The target is a winged helix-turn-helix transcriptional regulator from Actinomycetaceae.

Target sequence: MTLINTSSSSLAATIDDTPTSFDDFLKVLSGLSLTSNVIEIDVDRQRVTIDGKSAGLCAKEIELLTYLAARADHAVSRAELFATVWSGSELGDDSRTVDAHIRRLRKKLSIAPDLISTVRGQGYRLNSAPSIHVLATPVHALAA

Starting nanobody, numbered sequentially along the chain: EVQLVESGGGLVQAGGSLRLSCVASGIYFRKKNPAWYRQPPGNERDWVATIFKPHKKYADSVKGRFTVSRDNAKNTLYLQMNSLEPEDTATYYCWDHGIRIWGQGTLVTVSS

Predicted structure:
């Protein structure tokens, strides 16, 4: 699912131009719905908010979401997620733990249903969009 | 304060080997599950390998060529890199998910 662009400027210029793709259709719908919920994903502070209010995520859900956000628009394998986010776990290689947390994230963040995609055979991907604000400290460009 | 200092990078010809080190201060690696990442020039940082007891996990692109290990007495994480390829050229970082602090990294350049 393509993330919805909240800009409506192109609609005014093309009144008779009906959408020819799913993406065009979604842009028209977002222009008709002016409600814009901002999800801020603060990687450094491990804080996730919706319109400035806590999203109500548990610590592990925040860790998972912020890991995906640091790699927005790129699929992250279940193996990588487990080896990093659950690196302190005594559960060997349990990809079902990852899936369960993704399910909980989708439920708690259902206002943005296209936020996290399952990429078949590759894992999970957080999808960037204008309403999704990822805040992270830049990595230093030089090694000392 | 927690610091991570990577070293051991340099210029090496394809097929060669390097051993990277990451010394931690302010924490004990024995109590953590540290990882190596790399950032190729102009690209995003990629996961390379993690030690988490009792397992070691590797990205598919490095399996069989790279080995992660640690020396708890020296509080040091190692990455042994064999059969290096030009695609391994990157700045290498150590990191622990629980610490969430990056070091300065160490540059590895693999020439063909």
């Amino acid at each position: 699912m393509t993330l919805i662009n909240t800009s409506s400027s192109s609609l005014a210029a093309t009144i008779d131009d009906t959408p020819t793709s799913f993406d065009d259709f979604l842009k028209v719908l977002s222009g008709l719905s002016l409600t814009s919920n901002v999800i801020e994903i603060d990687v450094d502070r491990q804080r996730v908010t919706i319109d400035g209010k806590s999203a109500g995520l548990c610590a592990k859900e925040i860790e998972l979401l912020t890991y995906l956000a640091a790699r927005a628009d790129h699929a992250v394998s279940r193996a990588e997620l487990f080896a990093t986010v659950w690196s302190g776990s005594e559960l060997g290689d349990d990809s079902r733990t990852v899936d369960a947390h993704i399910r909980r994230l989708r439920k708690k963040l259902s206002i943005a249903p296209d936020l996290i995609s399952t990429v078949r055979g590759q894992g999970y991907r957080l999808n960037s969009a204008p309403s999704i604000h990822v805040l992270a400290t830049p990595v230093h460009a030089l090694a000392a | 304060e927690v610091q991570l200092v990577e070293s051991g990078g340099g210029l090496v010809q394809a097929g060669g080997s390097l051993r990277l080190s990451c010394v931690a201060s302010g924490i004990y690696f024995r109590k953590k599950n540290p990882a190596w990442y790399r950032q190729p020039p102009g690209n995003e940082r990629d996961w390379v390998a993690t030690i988490f007891k009792p397992h070691k996990k590797y990205a598919d692109s490095v399996k069989g060529r790279f080995t992660v290990s640690r020396d708890n007495a020296k509080n040091t994480l190692y990455l042994q890199m064999n059969s290096l390829e030009p695609e391994d050229t990157a700045t290498y970082y150590c990191w622990d998910h629980g610490i969430r602090i990056w070091g300065q990294g160490t540059l590895v350049t693999v020439s063909s």

All structures and binding outcomes described here are predicted by computation, and none is measured.

The first mutant changes binder T to H at position 50 and F to T at position 52 in CDR2, and R to Y at position 100 in CDR3. The starting design has no reliable placement on the target, so the old residues' contacts are unknown. Upon these edits, the complex is predicted to form less readily. The mutant cannot be placed reliably either, leaving the decline unexplained.

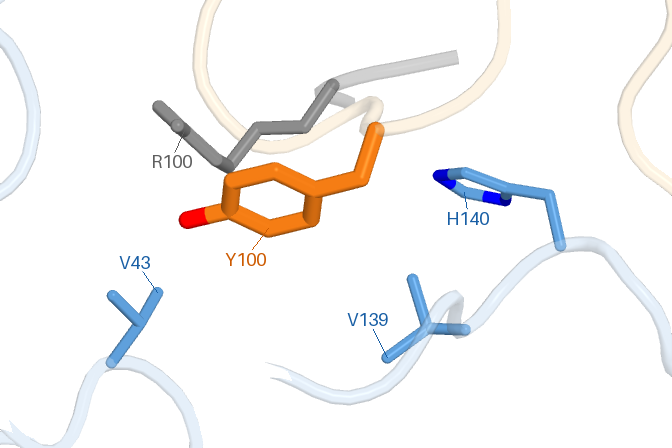
R to Y at position 100 (old side chain gray, new orange) with target V43, V139 and H140 (blue), the old binder overlaid on the new pose. Throughout, dashed lines are the polar contacts of just the one model drawn; a bond that most other predictions lack is treated as absent in the text.

Again from the starting design, N goes to T at position 33 in CDR1, T to W at position 50, and H to A at position 97 in CDR3. The modelled interaction with the target suffers. Docking remains uncertain, and no single edit can be blamed.

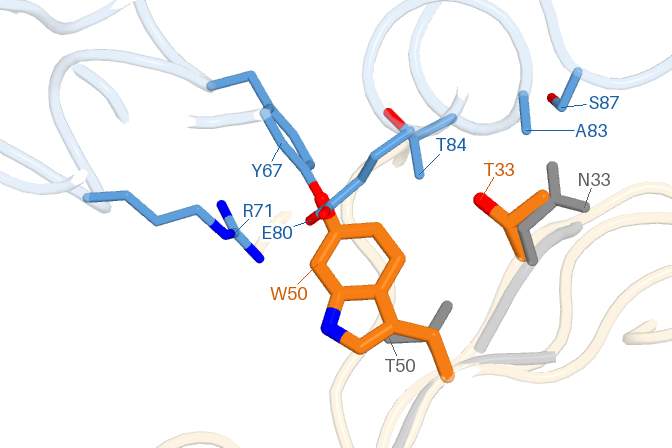
T to W at position 50 and N to T at position 33 with target A83, T84 and S87, the old binder overlaid on the new pose.

The next mutant combines F to D at position 52, H to K at position 55 in CDR2, and H to F at position 97. Predicted affinity after these edits is reduced. There are still no dependable contacts to interpret, and the starting design stands.

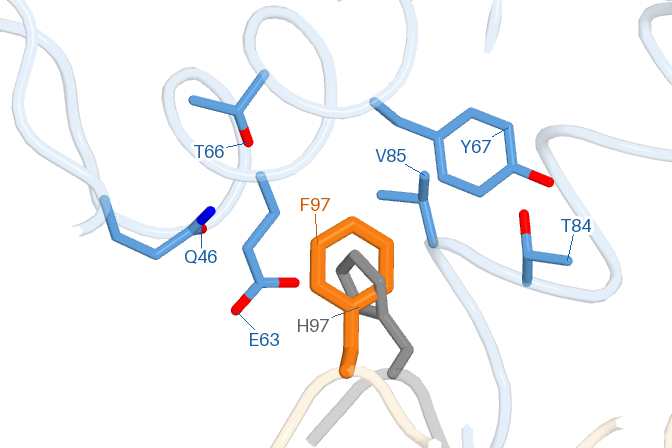
H to F at position 97 with target E63, Y67, T84 and V85.

A single edit, N to S at position 33, is made in the starting design. This mutant is the stronger predicted binder and becomes the best design so far. It adopts a defined pose in which S33 lies against target loop residue S87 and hydrogen bonds to its backbone. A small hydroxyl-bearing side chain probably lets CDR1 approach this loop closely.

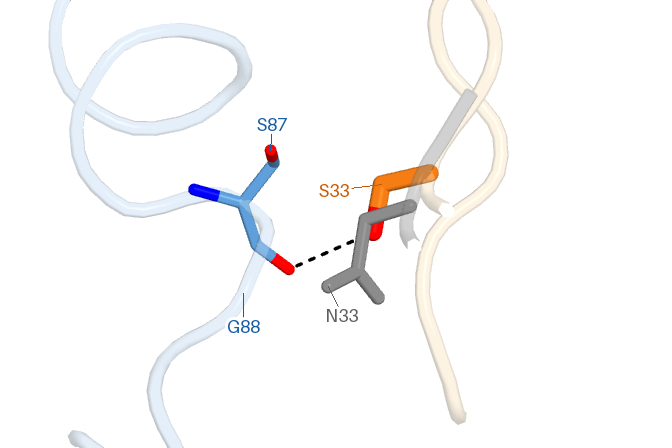
N to S at position 33 with target S87 and G88.

With S33 in place, F goes to I at position 29 in CDR1 and F to D at position 52. F29 has no consistent partner, whereas F52 rests against target F82, A83 and S87. Computed binding is weaker than that of the best design so far. The pose becomes uncertain, possibly because a carboxylate is costly to bury where the phenyl ring sat.

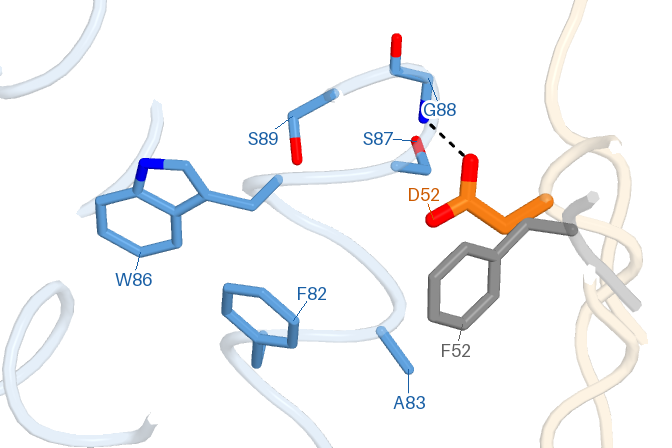
F to D at position 52 with target F82, A83 and S87.

Another mutant carries S to T at position 33, F to T at position 52 and R to K at position 100. S33 and F52 both meet target S87, and R100 hydrogen bonds to Q46 on a target strand. The complex is predicted to form far less readily. No trustworthy pose remains, and disturbing all three CDRs together may remove too much support.

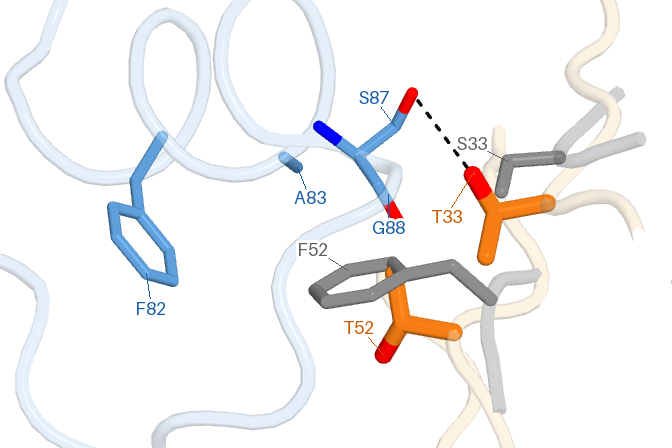
F to T at position 52 and S to T at position 33 with target F82, A83 and S87.

Next come K to L at position 57 in CDR2 and H to N at position 97. K57 touches target A83 and forms a salt bridge with D93, while H97 hydrogen bonds to target E63 and contacts T84 and V85. The modelled interaction suffers greatly. The binder no longer docks convincingly, which could reflect loss of the charge, the ring or both.

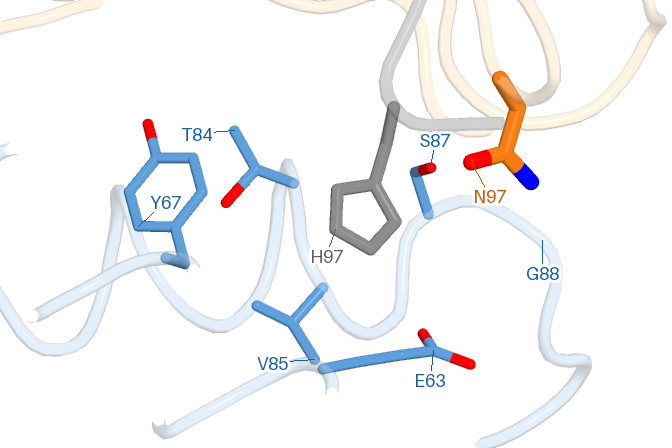
H to N at position 97 with target E63, T84 and V85, the mutant overlaid on the earlier design's pose.

Within CDR3, H to S at position 97 and R to H at position 100 replace the hydrogen-bond partners of target E63 and Q46. Expected affinity is sharply reduced. New contacts cannot be assigned, although both shorter side chains may fail to reach the old partners.

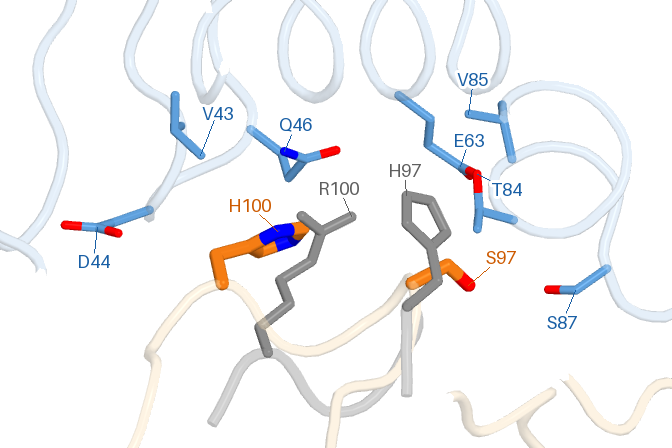
R to H at position 100 and H to S at position 97 with target Q46, E63 and T84.

The edits H to K at position 55 and H to F at position 97 return, now alongside S33 and F52. H55 makes no lasting contact, and H97 bonds to target E63. The mutant is predicted to be the stronger binder, and both edits are kept. F97 gives up the hydrogen bond but lies against target E63, Y67, T84 and V85, while K55 only grazes target D93. Broader aromatic packing is a plausible cause, though neither edit is isolated.

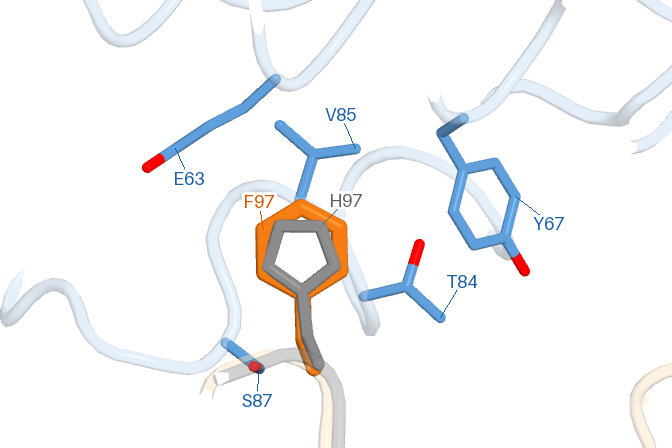
H to F at position 97 with target E63, Y67, T84 and V85.

The following mutant has F to N at position 52, K to R at position 53 and P to K at position 54 in CDR2, plus G to K at position 98 in CDR3. F52 covers target F82, A83 and S87, K53 brushes target S89 and E90, and the other two lack regular partners. Predicted binding is stronger than that of the best design so far, and all four edits carry forward.

N52 hydrogen bonds to the target backbone at S87 and S89. K54 forms a salt bridge with target E90, which R53 just reaches. K98 pairs with target E63 despite the like charge of target K60 nearby, and framework W102 gains contact with target V139. Together, an amide for exposed backbone and positive charges for glutamates appear to suit this surface.

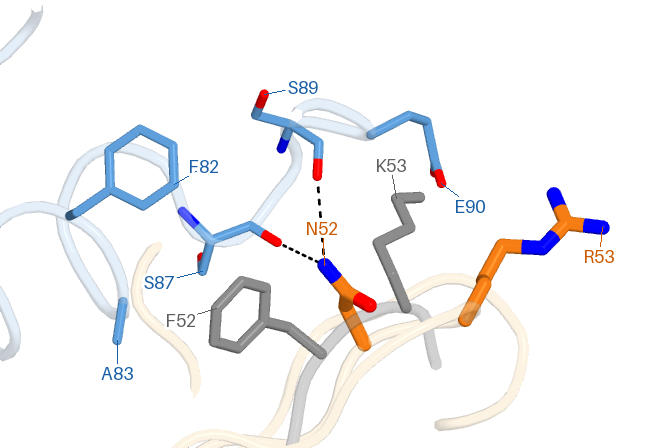
F to N at position 52 and K to R at position 53 with target S87, S89 and E90.

That design then receives Y to I at position 28 and S to K at position 33 in CDR1, with K to I at position 56 and K to Y at position 57 in CDR2. Of the old residues, only S33 (at target S87) and K57 (at target A83 and D93) hold steady contacts. The modelled complex forms much less readily. K33 touches target S87 without the hydrogen bond, Y57 meets target F82 and A83, and neither isoleucine engages. The binder shifts, breaking the bonds from T50 and N52 to the target backbone at A83 and S89, respectively. Lysine may be too long for position 33.

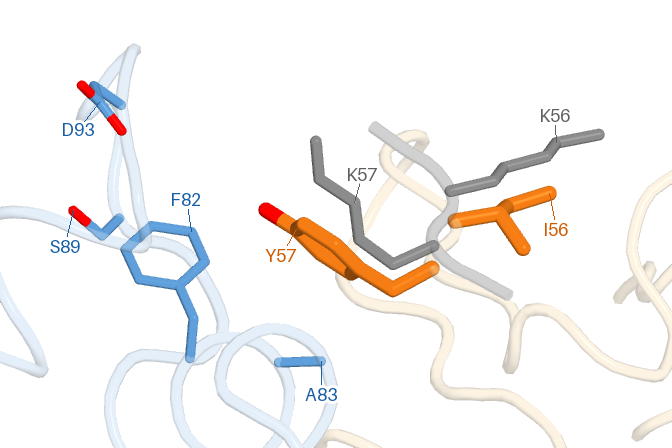
K to Y at position 57 and K to I at position 56 with target F82, A83 and D93.

K to H at position 32, a CDR1 site without a regular partner, is paired with K to F at position 57, where the lysine bridges to target D93. The predicted interaction is essentially unaffected, and the edits are not retained. F57 settles against target F82 and A83, and H32 stays unengaged. The pose moves, drawing F97 off target E63 and V85 and easing K98 away from target K60. Gains and losses may roughly cancel.

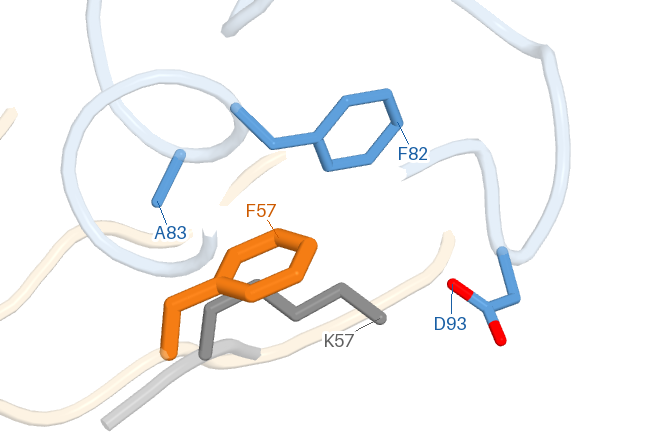
K to F at position 57 with target F82, A83 and D93.

K to F at position 57 recurs with P to N at position 34 in CDR1 and I to N at position 99 in CDR3. Only K57 consistently touches the target, at A83 and D93. Computed affinity is improved, making this the best design so far. F57 again covers target F82 and A83, F97 trades target E63, Y67 and V85 for S87, and R100 gains a hydrogen bond to the backbone of target V43. Neither asparagine makes steady contact, but since F57 brings no gain in the preceding mutant, they may help indirectly by reshaping the loops.

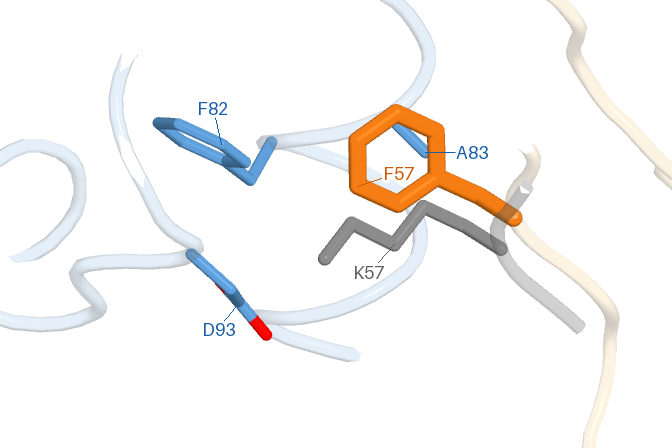
K to F at position 57 beside target F82, A83 and D93.

The next edits are T to L at position 50, R to Q at position 53, W to T at position 95 in CDR3, and F to Y at position 97. T50 bonds to the backbone of target A83, R53 now forms a salt bridge with target E90, F97 contacts target T84 and S87, and W95 has no stable target partner. This mutant is by far the weaker predicted binder. In a shifted pose, L50 touches target T84 and S87, Y97 only skims target E63 and S87, Q53 and T95 are unengaged, and R100 loses its bond to target V43. The lost polar anchors probably contribute.

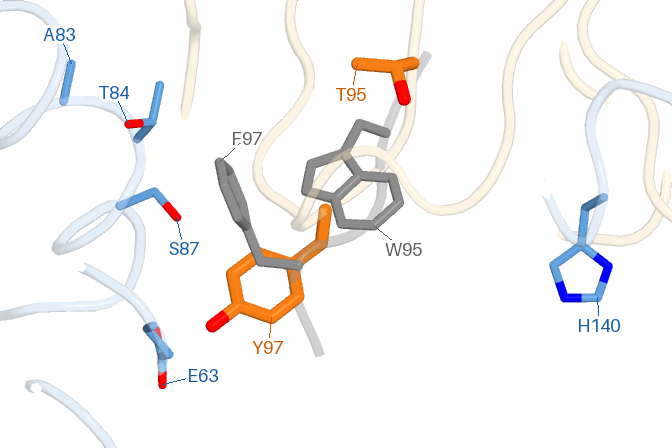
F to Y at position 97 and W to T at position 95 with target E63, T84 and S87.

F to I at position 29 and K to Q at position 56 alter residues with no persistent target contact. Modelled binding is on par with that of the best design so far, which stays unchanged. The new residues find no partner either. Tolerance of I29 here suggests that D52 was the liability when those two appeared together, although the background differs.

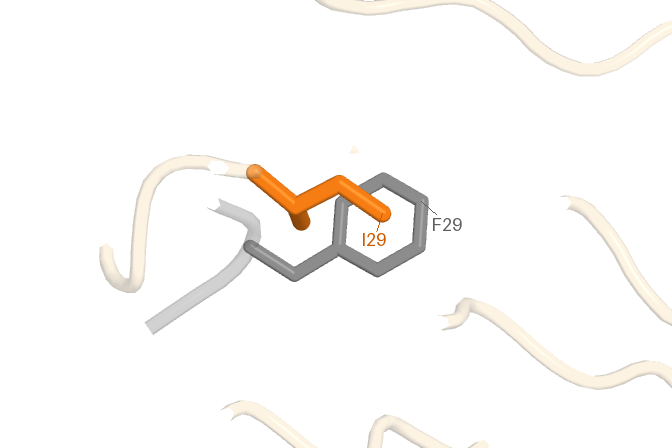
F to I at position 29, with no target residue close enough to draw.

In CDR1, Y to I at position 28 and K to H at position 32 also replace residues lacking steady contacts. Upon these edits, the complex is expected to form more readily, and both are kept. Neither new side chain engages the target, so any effect is presumably indirect. S33 now hydrogen bonds to the side chain of target S87 instead of its backbone, T50 reaches that same serine, and N52 gains contact with target G88.

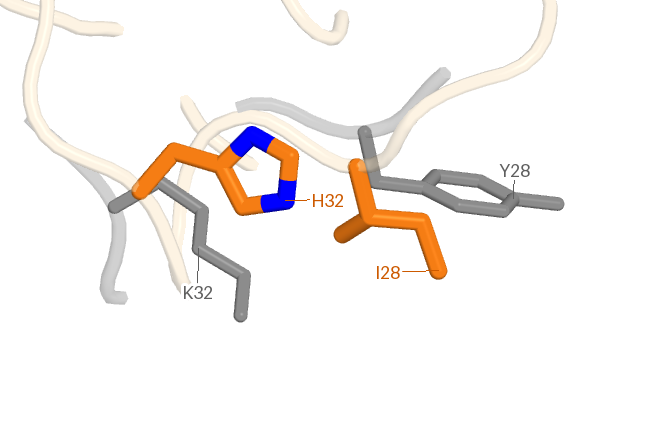
Y to I at position 28 and K to H at position 32, with no target residue close enough to draw.

A further mutant combines N to H at position 52, K to Q at position 55, F to V at position 57 and F to L at position 97. N52 bonds to the target loop backbone, K55 now leans on target E90, and the phenylalanines cover target F82, A83, T84 and S87. The computed interaction suffers severely. H52 touches target S87 and G88 without hydrogen bonding, Q55 scarcely reaches target S89, and K54 loses its salt bridge to target E90. V57 retains only target A83, and L97 only T84. Thinner packing and a looser hold on the loop likely add up.

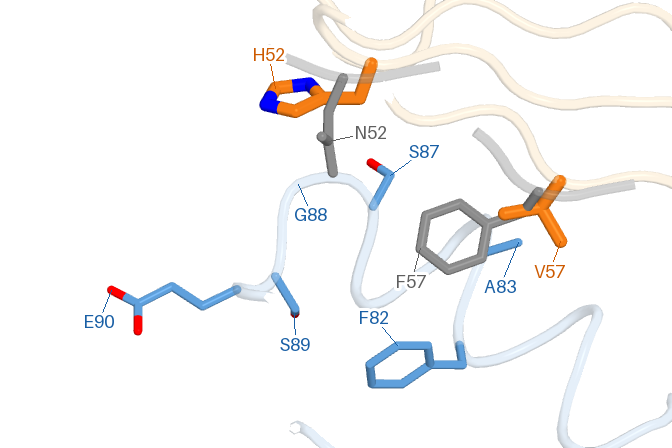
N to H at position 52 and F to V at position 57 with target F82, A83, S87 and G88.

F to W at position 97 alone enlarges the ring resting on target T84 and S87. Predicted affinity is greatly reduced. W97 hydrogen bonds to target E63 and contacts Y67, T84 and V85, but T50 parts from target S87, and N52 loses target G88 and its backbone bond to S89. The bulkier indole seems to win local contacts at the expense of CDR2's fit.

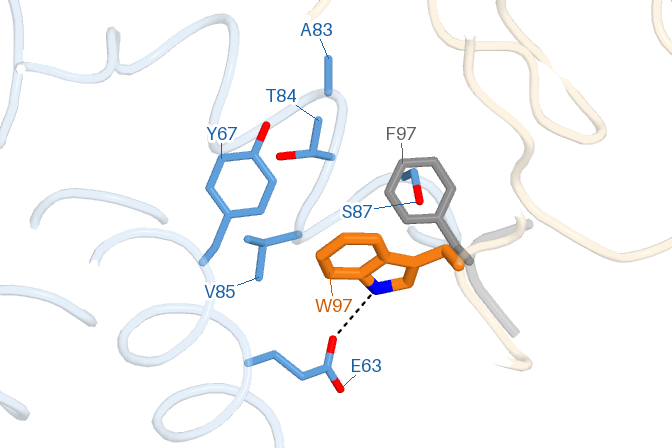
F to W at position 97 with target E63, Y67, T84 and V85.

The best design overall is the one completed by I28 and H32. It also carries S33, N34, N52, R53, K54, K55, F57, F97, K98 and N99, and is predicted to bind far better than the start, with a confidently modelled interface.

Final sequence: EVQLVESGGGLVQAGGSLRLSCVASGIIFRKHSNAWYRQPPGNERDWVATINRKKKFYADSVKGRFTVSRDNAKNTLYLQMNSLEPEDTATYYCWDFKNRIWGQGTLVTVSS

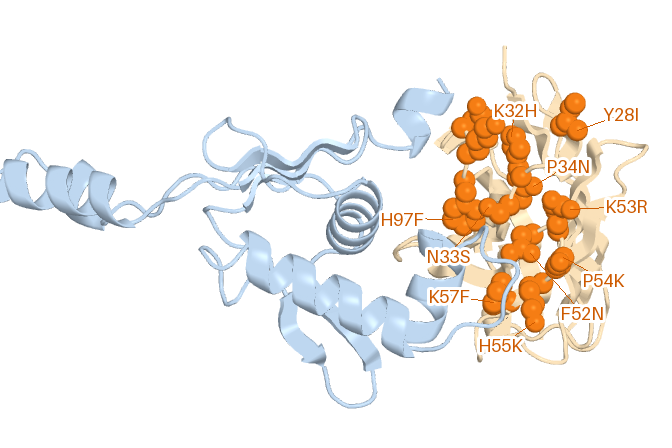
The whole final complex, with the target pale blue, the binder pale orange and side chains that differ from the start as orange spheres.

The predictions favor a binder that holds the target loop from S87 to E90 with compact polar side chains and positive charge. This means serine at binder position 33, the only gain traced to a single edit, asparagine at 52 for the loop backbone, and basic residues at 53 to 55 around target E90. Along the adjoining target helix, they favor T50 bonded to the backbone of A83, and phenylalanines at 57 and 97 over F82, A83 and T84, supported by framework W47. Binder R100 extends the interface to target V43 and Q46. The unedited framework adds Y37 against target Y67, E44 against target H74, and R45 and W102 against target V139.

The predictions disfavor tryptophan at binder position 97 most clearly. On the less direct evidence of combined edits, they also disfavor larger residues at 33 or 50, aspartate, threonine or histidine at 52, small or aliphatic residues at 57 and 97, and replacement of R100. New contacts that loosen the hold on the target's S87 to E90 loop are not expected to pay off.